The surface covered by the binder was a largely helical face of a site-specific, adenine-specific DNA methyltransferase from Bradyrhizobium, where aromatic and aliphatic side chains lay among acidic and other polar ones. The binder was a nanobody of 125 residues, and both chains are numbered sequentially as shown. All structures and outcomes were computed predictions, and none was tested by experiment.

Target sequence, possibly a single domain of the enzyme: MTNTDLIEQSFAIAWSVLERTGELGEPNWSANFLLDEIIERFRCGERRRLVLSNYAIDAYRRQPIKLVS

Starting nanobody: QVQLQESGGGLVQAGGSLRLSCAASGGSSILVNMGWFRQAPGKEREFVAASDLLFSKTYYADSVRGRFTISRDNAKNTVYLEMNSLKPEDTAVYYCAAAKYFNPGAARPENYDFWGQGTQVTVSS

Folding the sequences together gives this model.
């Protein structure tokens, strides 16, 4: 599995969880926020897909205000 | 830094087919949006097709919808443009473009961070 595939799959898990729970705000901001969090953690050495996705979900839930389009 | 290299251009008769490739190299960035633009002599650069990584959406200019197909291969960091039912008006230099971030404005060239050198496609009648 490539680095691109790992990041894509980690994003998909995080997106699906937040979408299903109704927590997603503005889609473009939310997509790029989750992407940045996953890449940041990946660059710190994390390679476990569920750990990457959970990190991004937790970071998203800590945002006090999410952008609305 | 990220470099995009197009290949697969050439001369083809009307009604024919070509497959363009664009390979990305030289960077550690994840490329989210990848796409194709074209420019005929004396005309402005126009959007052809794009694909995003995060949602697997594809976008096509109306002039090519149904005839061209974009796809990507993440293992090779490569995006493809399959061009079928080619017409003389498809004659242009085709440019590969890529972006580090998701942007739904896939048809806007200002939303792309990296550009290839272009490959010539010539469709004779």
């Amino acid at each position: 599995m490539t680095n691109t595939d790992l990041i894509e799959q980690s994003f998909a898990i995080a997106w699906s969880v937040l979408e299903r729970t109704g927590e997603l705000g503005e889609p473009n901001w939310s997509a790029n926020f989750l992407l940045d969090e996953i890449i940041e953690r990946f660059r710190c050495g994390e390679r476990r897909r569920l750990v990457l996705s959970n990190y991004a979900i937790d970071a998203y839930r800590r945002q006090p205000i999410k952008l609305v389009s | 830094q990220v470099q995009l290299q197009e290949s697969g251009g050439g001369l083809v008769q009307a009604g024919g087919s070509l497959r363009l490739s664009c390979a990305a190299s030289g960077g550690s960035s994840i490329l989210v949006n990848m796409g194709w633009f074209r420019q005929a002599p004396g005309k402005e650069r126009e959007f052809v097709a794009a694909s995003d990584l995060l949602f697997s959406k594809t976008y096509y200019a109306d002039s090519v919808r149904g005839r061209f197909t974009i796809s990507r291969d993440n293992a090779k960091n490569t995006v493809y443009l399959e061009m079928n039912s080619l017409k003389p008006e498809d004659t242009a230099v085709y440019y590969c473009a890529a972006a580090k971030y998701f942007n739904p404005g896939a048809a806007r060239p200002e939303n792309y961070d990296f550009w290839g050198q272009g490959t010539q496609v010539t469709v004779s009648s």

In the starting model, CDR2 placed Leu53 against target Thr4 and Glu8, Leu54 against target Phe11 and Leu35, and Phe55 against target Phe11, Trp15 and Ala31. Ile30 of CDR1 met target Ile7 and Ile39, while framework Asn74 rested on target Thr4 and hydrogen-bonded to Asp5 and Glu8. In CDR3, Tyr101 lay against target Asn32 and Asp36, hydrogen-bonding to the latter. Binder Phe102 and Pro104 both met target Asn28, and the Phe102 backbone hydrogen-bonded to target Asn32. Each nanobody mutant was built from and compared with the working design, the best sequence up to that point.

With p.Leu53Pro + p.Leu54Ala + p.Phe55Val + p.Tyr101Arg, the predicted hold on the target loosened greatly. No reliable complex emerged, and the starting design was kept. The smaller side chains at binder positions 54 and 55 probably left target Phe11, Trp15 and Leu35 poorly covered, although the proline and arginine could also have contributed.

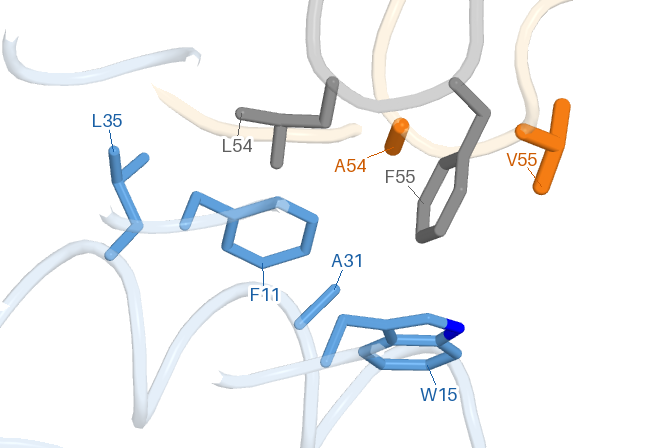
Replacements p.Phe55Val + p.Leu54Ala are laid onto the earlier pose, with old side chains gray, new ones orange, and target Phe11, Trp15, Ala31 and Leu35 blue. Throughout, dashed lines are the polar contacts of just the one model drawn; the text follows the consensus of the predictions, so the two can differ.

Our model estimated that p.Leu53Arg + p.Phe55Leu diminished binding severely. The mutant could not be placed with confidence. Arginine might have paired with target Glu8, but any such attraction apparently failed to offset losing the original leucine and the ring that had met target Phe11 and Trp15.

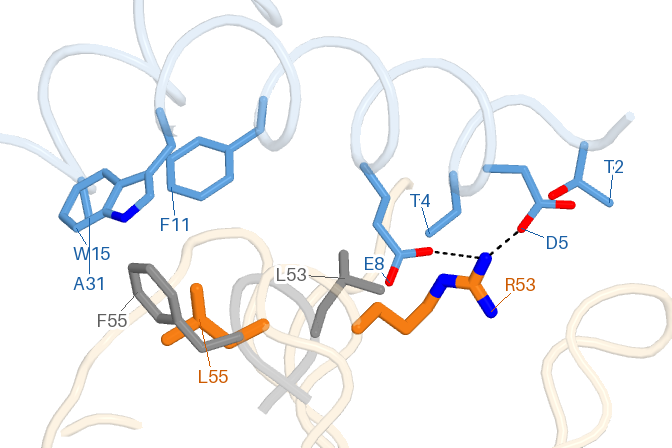
Replacements p.Phe55Leu + p.Leu53Arg are shown with target Thr4, Glu8, Phe11 and Trp15.

As a result of p.Leu54Ile + p.Tyr101His + p.Phe102Tyr + p.Pro104Thr, predicted affinity was lost. Binder Ile54 kept the leucine's partners, Tyr102 kept the backbone hydrogen bond and added target Ala31, and binder Val32 settled against target Leu35. However, binder His101 only grazed target Asn32 and Asp36, as Thr104 did target Asn28. The cost could not be assigned to one replacement.

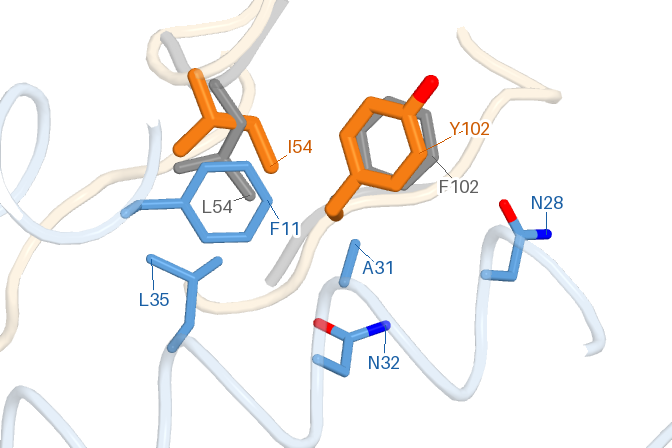
Replacements p.Phe102Tyr + p.Leu54Ile are shown with target Phe11, Asn28, Ala31, Asn32 and Leu35.

The model output for p.Val32Pro + p.Pro104Thr indicated essentially unaltered binding, and the mutant was not adopted. Binder Pro32 sat more closely on target Leu35 than valine had, and binder Ile30 and Phe102 gained target Thr4 and Ala31, respectively. Meanwhile, Thr104 scarcely reached target Asn28, and binder Tyr101 released target Asp36. Gains and losses may have cancelled.

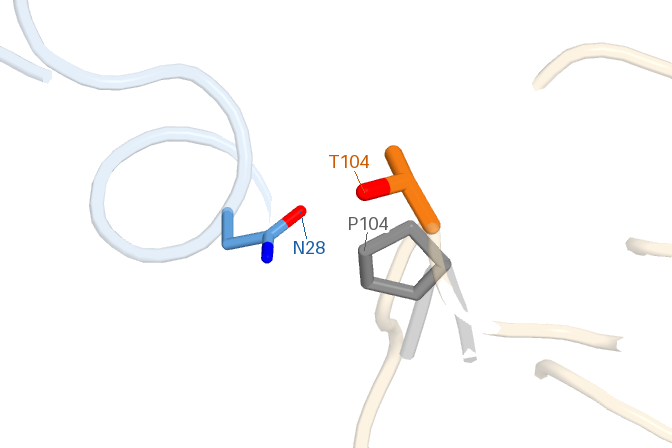
Replacement p.Pro104Thr is shown with target Asn28.

The combination p.Val32Leu + p.Leu54Ile + p.Tyr101His + p.Asn103Ser seemed to hurt predicted binding badly. It gave no dependable pose, although binder Ile54 and His101 had appeared together in a docked mutant earlier. Leucine may have crowded target Leu35, or binder Asn103, which had no stable target contact, may have helped to shape CDR3.

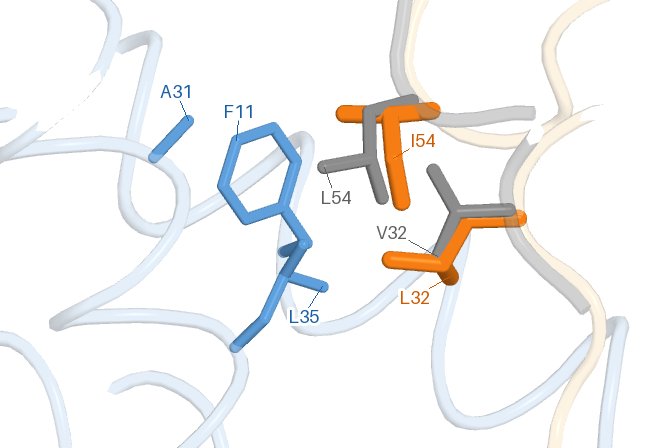
Replacements p.Leu54Ile + p.Val32Leu are shown with target Phe11, Ala31 and Leu35.

For modelled binding, p.Ser28Glu + p.Leu54Tyr + p.Phe102Leu + p.Pro104Glu was very harmful. The nanobody's position became uncertain. Tyrosine may have been too bulky for the leucine's place against target Phe11 and Leu35, and both binder rings that had rested on target Asn28 were removed at once.

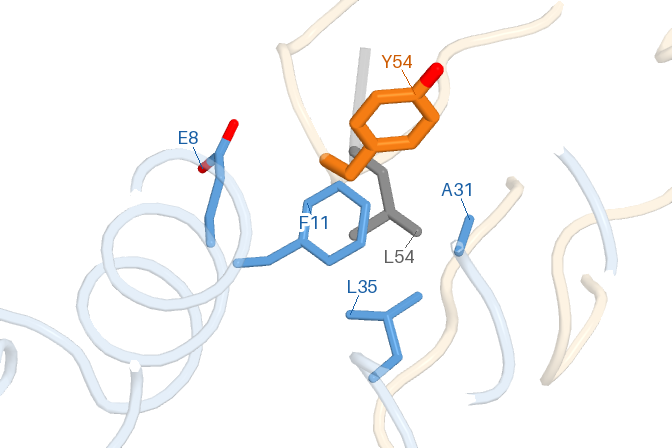
Replacement p.Leu54Tyr is shown with target Glu8, Phe11, Ala31 and Leu35.

With p.Phe55Trp + p.Phe102Gln, the computed hold loosened sharply. No trustworthy arrangement was found. Tryptophan preserved aromatic character but may not have fitted among target Phe11, Trp15 and Ala31, while glutamine put a flexible polar chain where a ring had met target Asn28.

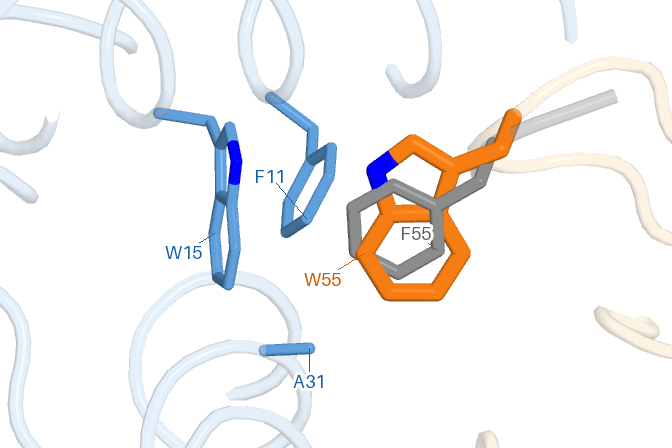
Replacement p.Phe55Trp is shown with target Phe11, Trp15 and Ala31.

Our model estimated that p.Ser29Thr + p.Phe55Met + p.Ser56Gly + p.Tyr101Phe greatly diminished binding. The new contacts could not be read reliably. The two serines had only brushed the target, so likelier causes were the missing flat ring against target Phe11 and Trp15, the lost hydroxyl near target Asp36, or extra CDR2 flexibility from glycine.

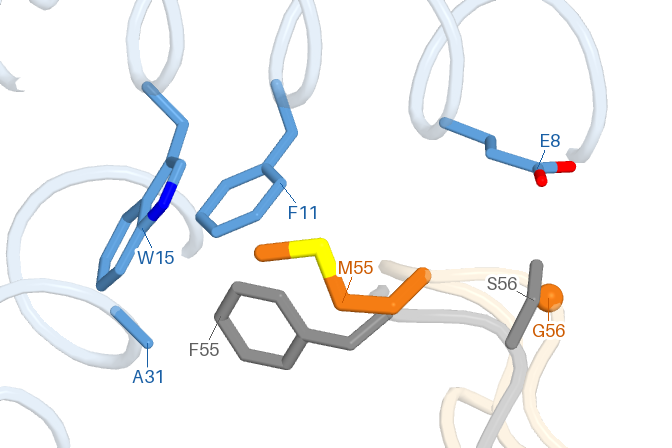
Replacements p.Phe55Met + p.Ser56Gly are shown with target Glu8, Phe11, Trp15 and Ala31.

As a result of p.Ile30Leu + p.Ser56Thr + p.Tyr101Phe + p.Pro104Leu, expected affinity fell. Binder Leu30 exchanged target Ile7 for Thr4, and binder Thr56 remained marginal. Leu104 leaned on target Pro27 and made a backbone hydrogen bond to target Asn28. This apparently did not compensate for changes that included two lost hydrogen bonds, from binder positions 101 and 74 to target Asp36 and Asp5.

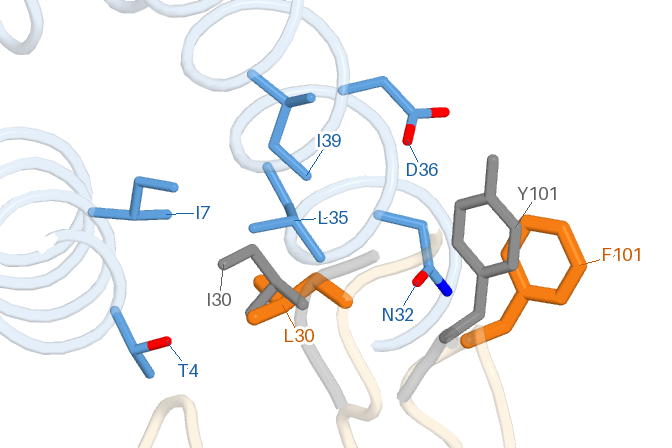
Replacements p.Ile30Leu + p.Tyr101Phe are shown with target Thr4, Ile7, Asn32, Asp36 and Ile39.

The model output for p.Phe55Leu + p.Phe102Ile indicated severely impaired binding. No convincing complex remained. Both new residues were hydrophobic, which suggested that ring shape also mattered, whether against target Phe11 and Trp15, beside target Asn28, or at both sites.

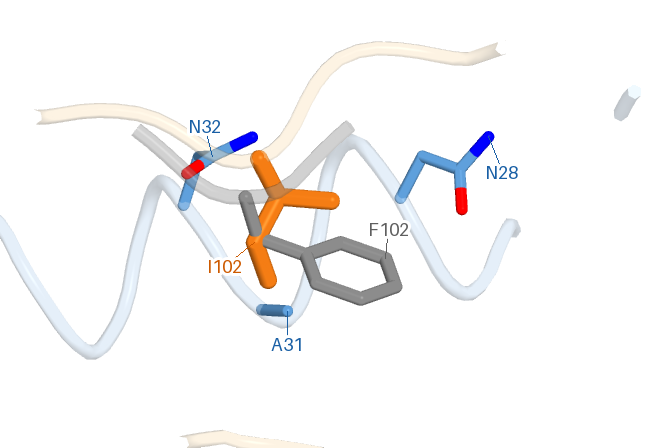
Replacement p.Phe102Ile is laid onto the earlier pose beside target Asn28, Ala31 and Asn32.

The pair p.Ser56Val + p.Pro104Leu seemed to hurt predicted binding. Valine, like serine, only skimmed target Glu8. Binder Leu104 traded the proline's packing against target Asn28 for a backbone hydrogen bond, and binder Phe102 gained target Ala31. Losing the proline's rigidity, or placing a nonpolar group near the glutamate, may have been the cost.

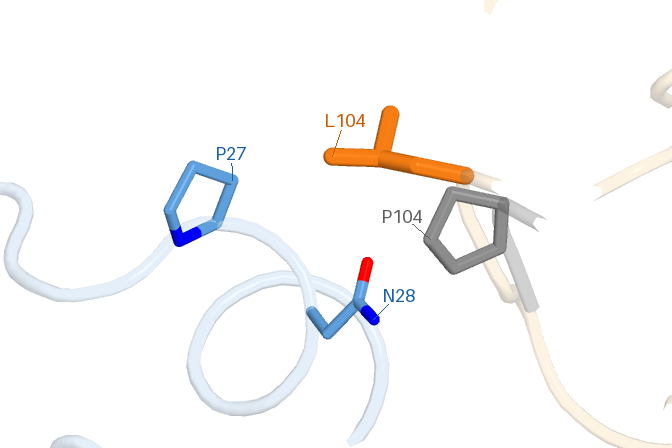
Replacement p.Pro104Leu is shown with target Pro27 and Asn28.

For computed binding, p.Tyr101His + p.Asn103Asp was beneficial, and this mutant became the working design. The contacts did not explain the gain: binder His101 gave up the hydrogen bond to target Asp36 and only grazed target Asn32, while Asp103, like the asparagine before it, had no lasting target partner. That hydrogen bond was evidently dispensable here. Histidine had also appeared in two poorer mutants, so the benefit may have depended on the aspartate, perhaps through loop conformation.

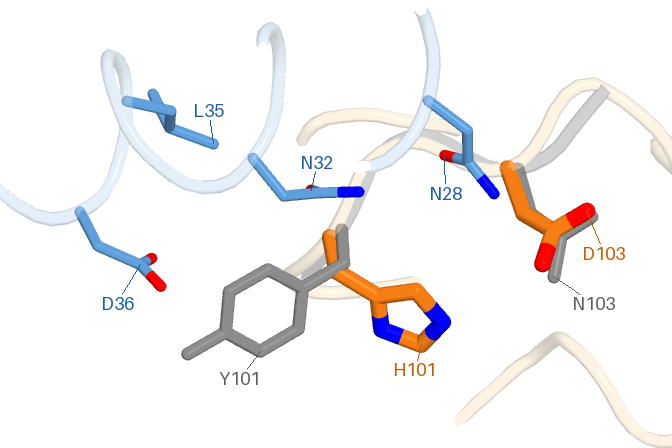
Replacements p.Tyr101His + p.Asn103Asp are shown with target Asn28, Asn32, Leu35 and Asp36.

With p.Leu54Pro + p.Phe55Ala, the predicted hold of the new working design loosened drastically. The mutant had no well-defined placement. Much of the nonpolar bulk facing target Phe11, Trp15 and Leu35 was gone, and proline may also have distorted CDR2.

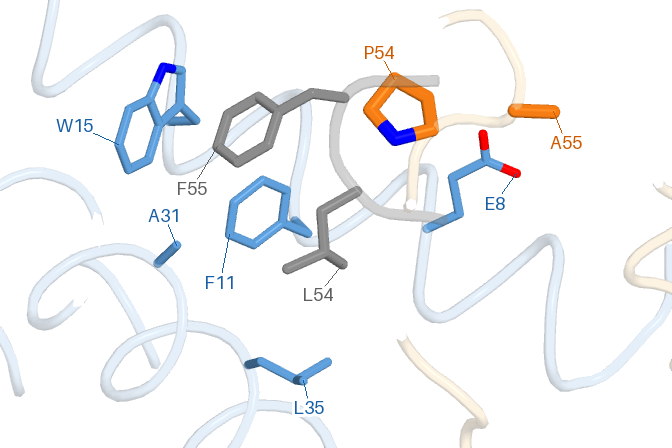
Replacements p.Leu54Pro + p.Phe55Ala are laid onto the earlier pose beside target Phe11, Trp15, Ala31 and Leu35.

Our model estimated that p.Phe55Ile + p.Ser56Asn + p.Lys100Arg + p.Phe102Tyr diminished binding steeply. No credible pose was obtained. Binder Ser56 and Lys100 had been peripheral, and Tyr102 had been accommodated in an earlier complex, so the branched isoleucine facing target Phe11 and Trp15 was the most plausible cause.

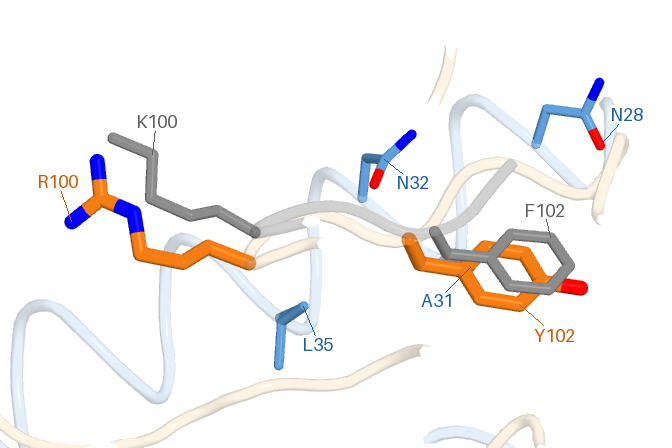
Replacements p.Phe102Tyr + p.Lys100Arg are shown with target Asn28, Ala31, Asn32 and Leu35.

As a result of p.Val32Ile + p.Asp52Leu + p.Lys100Thr + p.Arg108Thr, predicted affinity was gained, and all four replacements entered the working design. Binder Ile32, one carbon larger than valine, turned a glancing contact with target Leu35 into close packing. Binder Phe102 gained target Ala31, and binder Ile30 exchanged target Ile39 for Thr4. Thr100 only brushed target Leu35, as lysine had, and binder positions 52 and 108 still lacked steady target contacts. Better nonpolar packing may have helped, but its effect was inseparable from the removal of three charges.

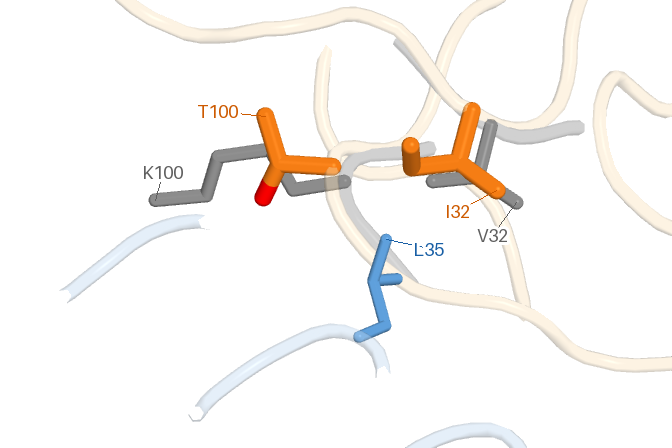
Replacements p.Val32Ile + p.Lys100Thr are shown with target Leu35.

The model output for p.Ile30Val + p.Leu53Lys indicated greatly impaired binding, and the mutant was discarded. Its pose was unreliable. Valine shortened a side chain that had met target Asn3, Thr4 and Ile7, while lysine introduced charge where leucine had lain against target Thr4 and Glu8. As with arginine earlier, the result suggested that nonpolar packing suited this site better than a possible salt bridge.

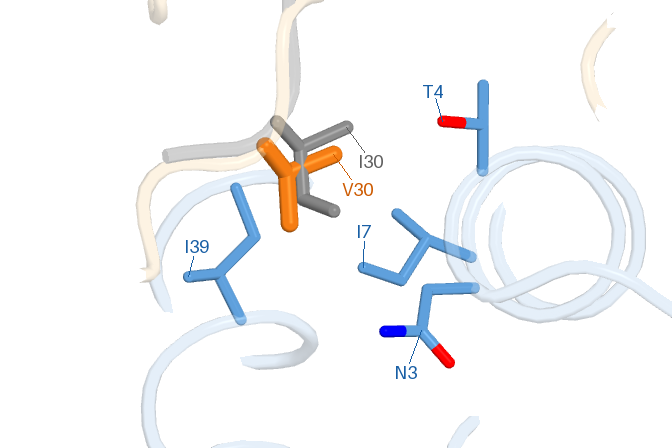
Replacement p.Ile30Val is shown with target Asn3, Thr4, Ile7 and Ile39.

The best design overall carried p.Val32Ile + p.Asp52Leu + p.Lys100Thr + p.Tyr101His + p.Asn103Asp + p.Arg108Thr. It was predicted to bind far better than the starting nanobody, and its interface was modelled with confidence.

Final nanobody: QVQLQESGGGLVQAGGSLRLSCAASGGSSILINMGWFRQAPGKEREFVAASLLLFSKTYYADSVRGRFTISRDNAKNTVYLEMNSLKPEDTAVYYCAAATHFDPGAATPENYDFWGQGTQVTVSS

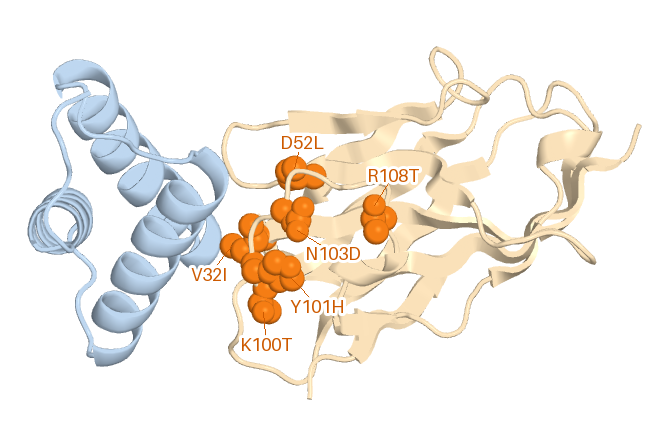
The whole final complex is shown with the target pale blue, the binder pale orange, and side chains that differ from the start as orange spheres.

The predictions favored a binder whose CDR2 presented Leu53 to target Thr4 and Glu8, Leu54 to target Phe11 and Leu35, and the ring of Phe55 to target Phe11, Trp15 and Ala31. Around this core, they favored isoleucine at binder position 30 against target Asn3, Thr4 and Ile7, and at binder position 32 against target Leu35. Framework Asn74 supplied a hydrogen bond to target Asp5. In CDR3, Phe102 covered target Ala31 and bonded through its backbone to target Asn32, while the compact Pro104 rested on target Asn28.

The predictions argued most strongly against replacing binder Phe55, whether with smaller, aliphatic or larger residues, and against positive charge or proline at binder position 53. Every mutant altering binder Ile30, Leu54 or Phe102 also fared worse, as did those with leucine or glutamate at position 104, although no replacement was tested alone. The predicted gains came from leaving these contact residues intact while changing their neighbors and positions outside the interface.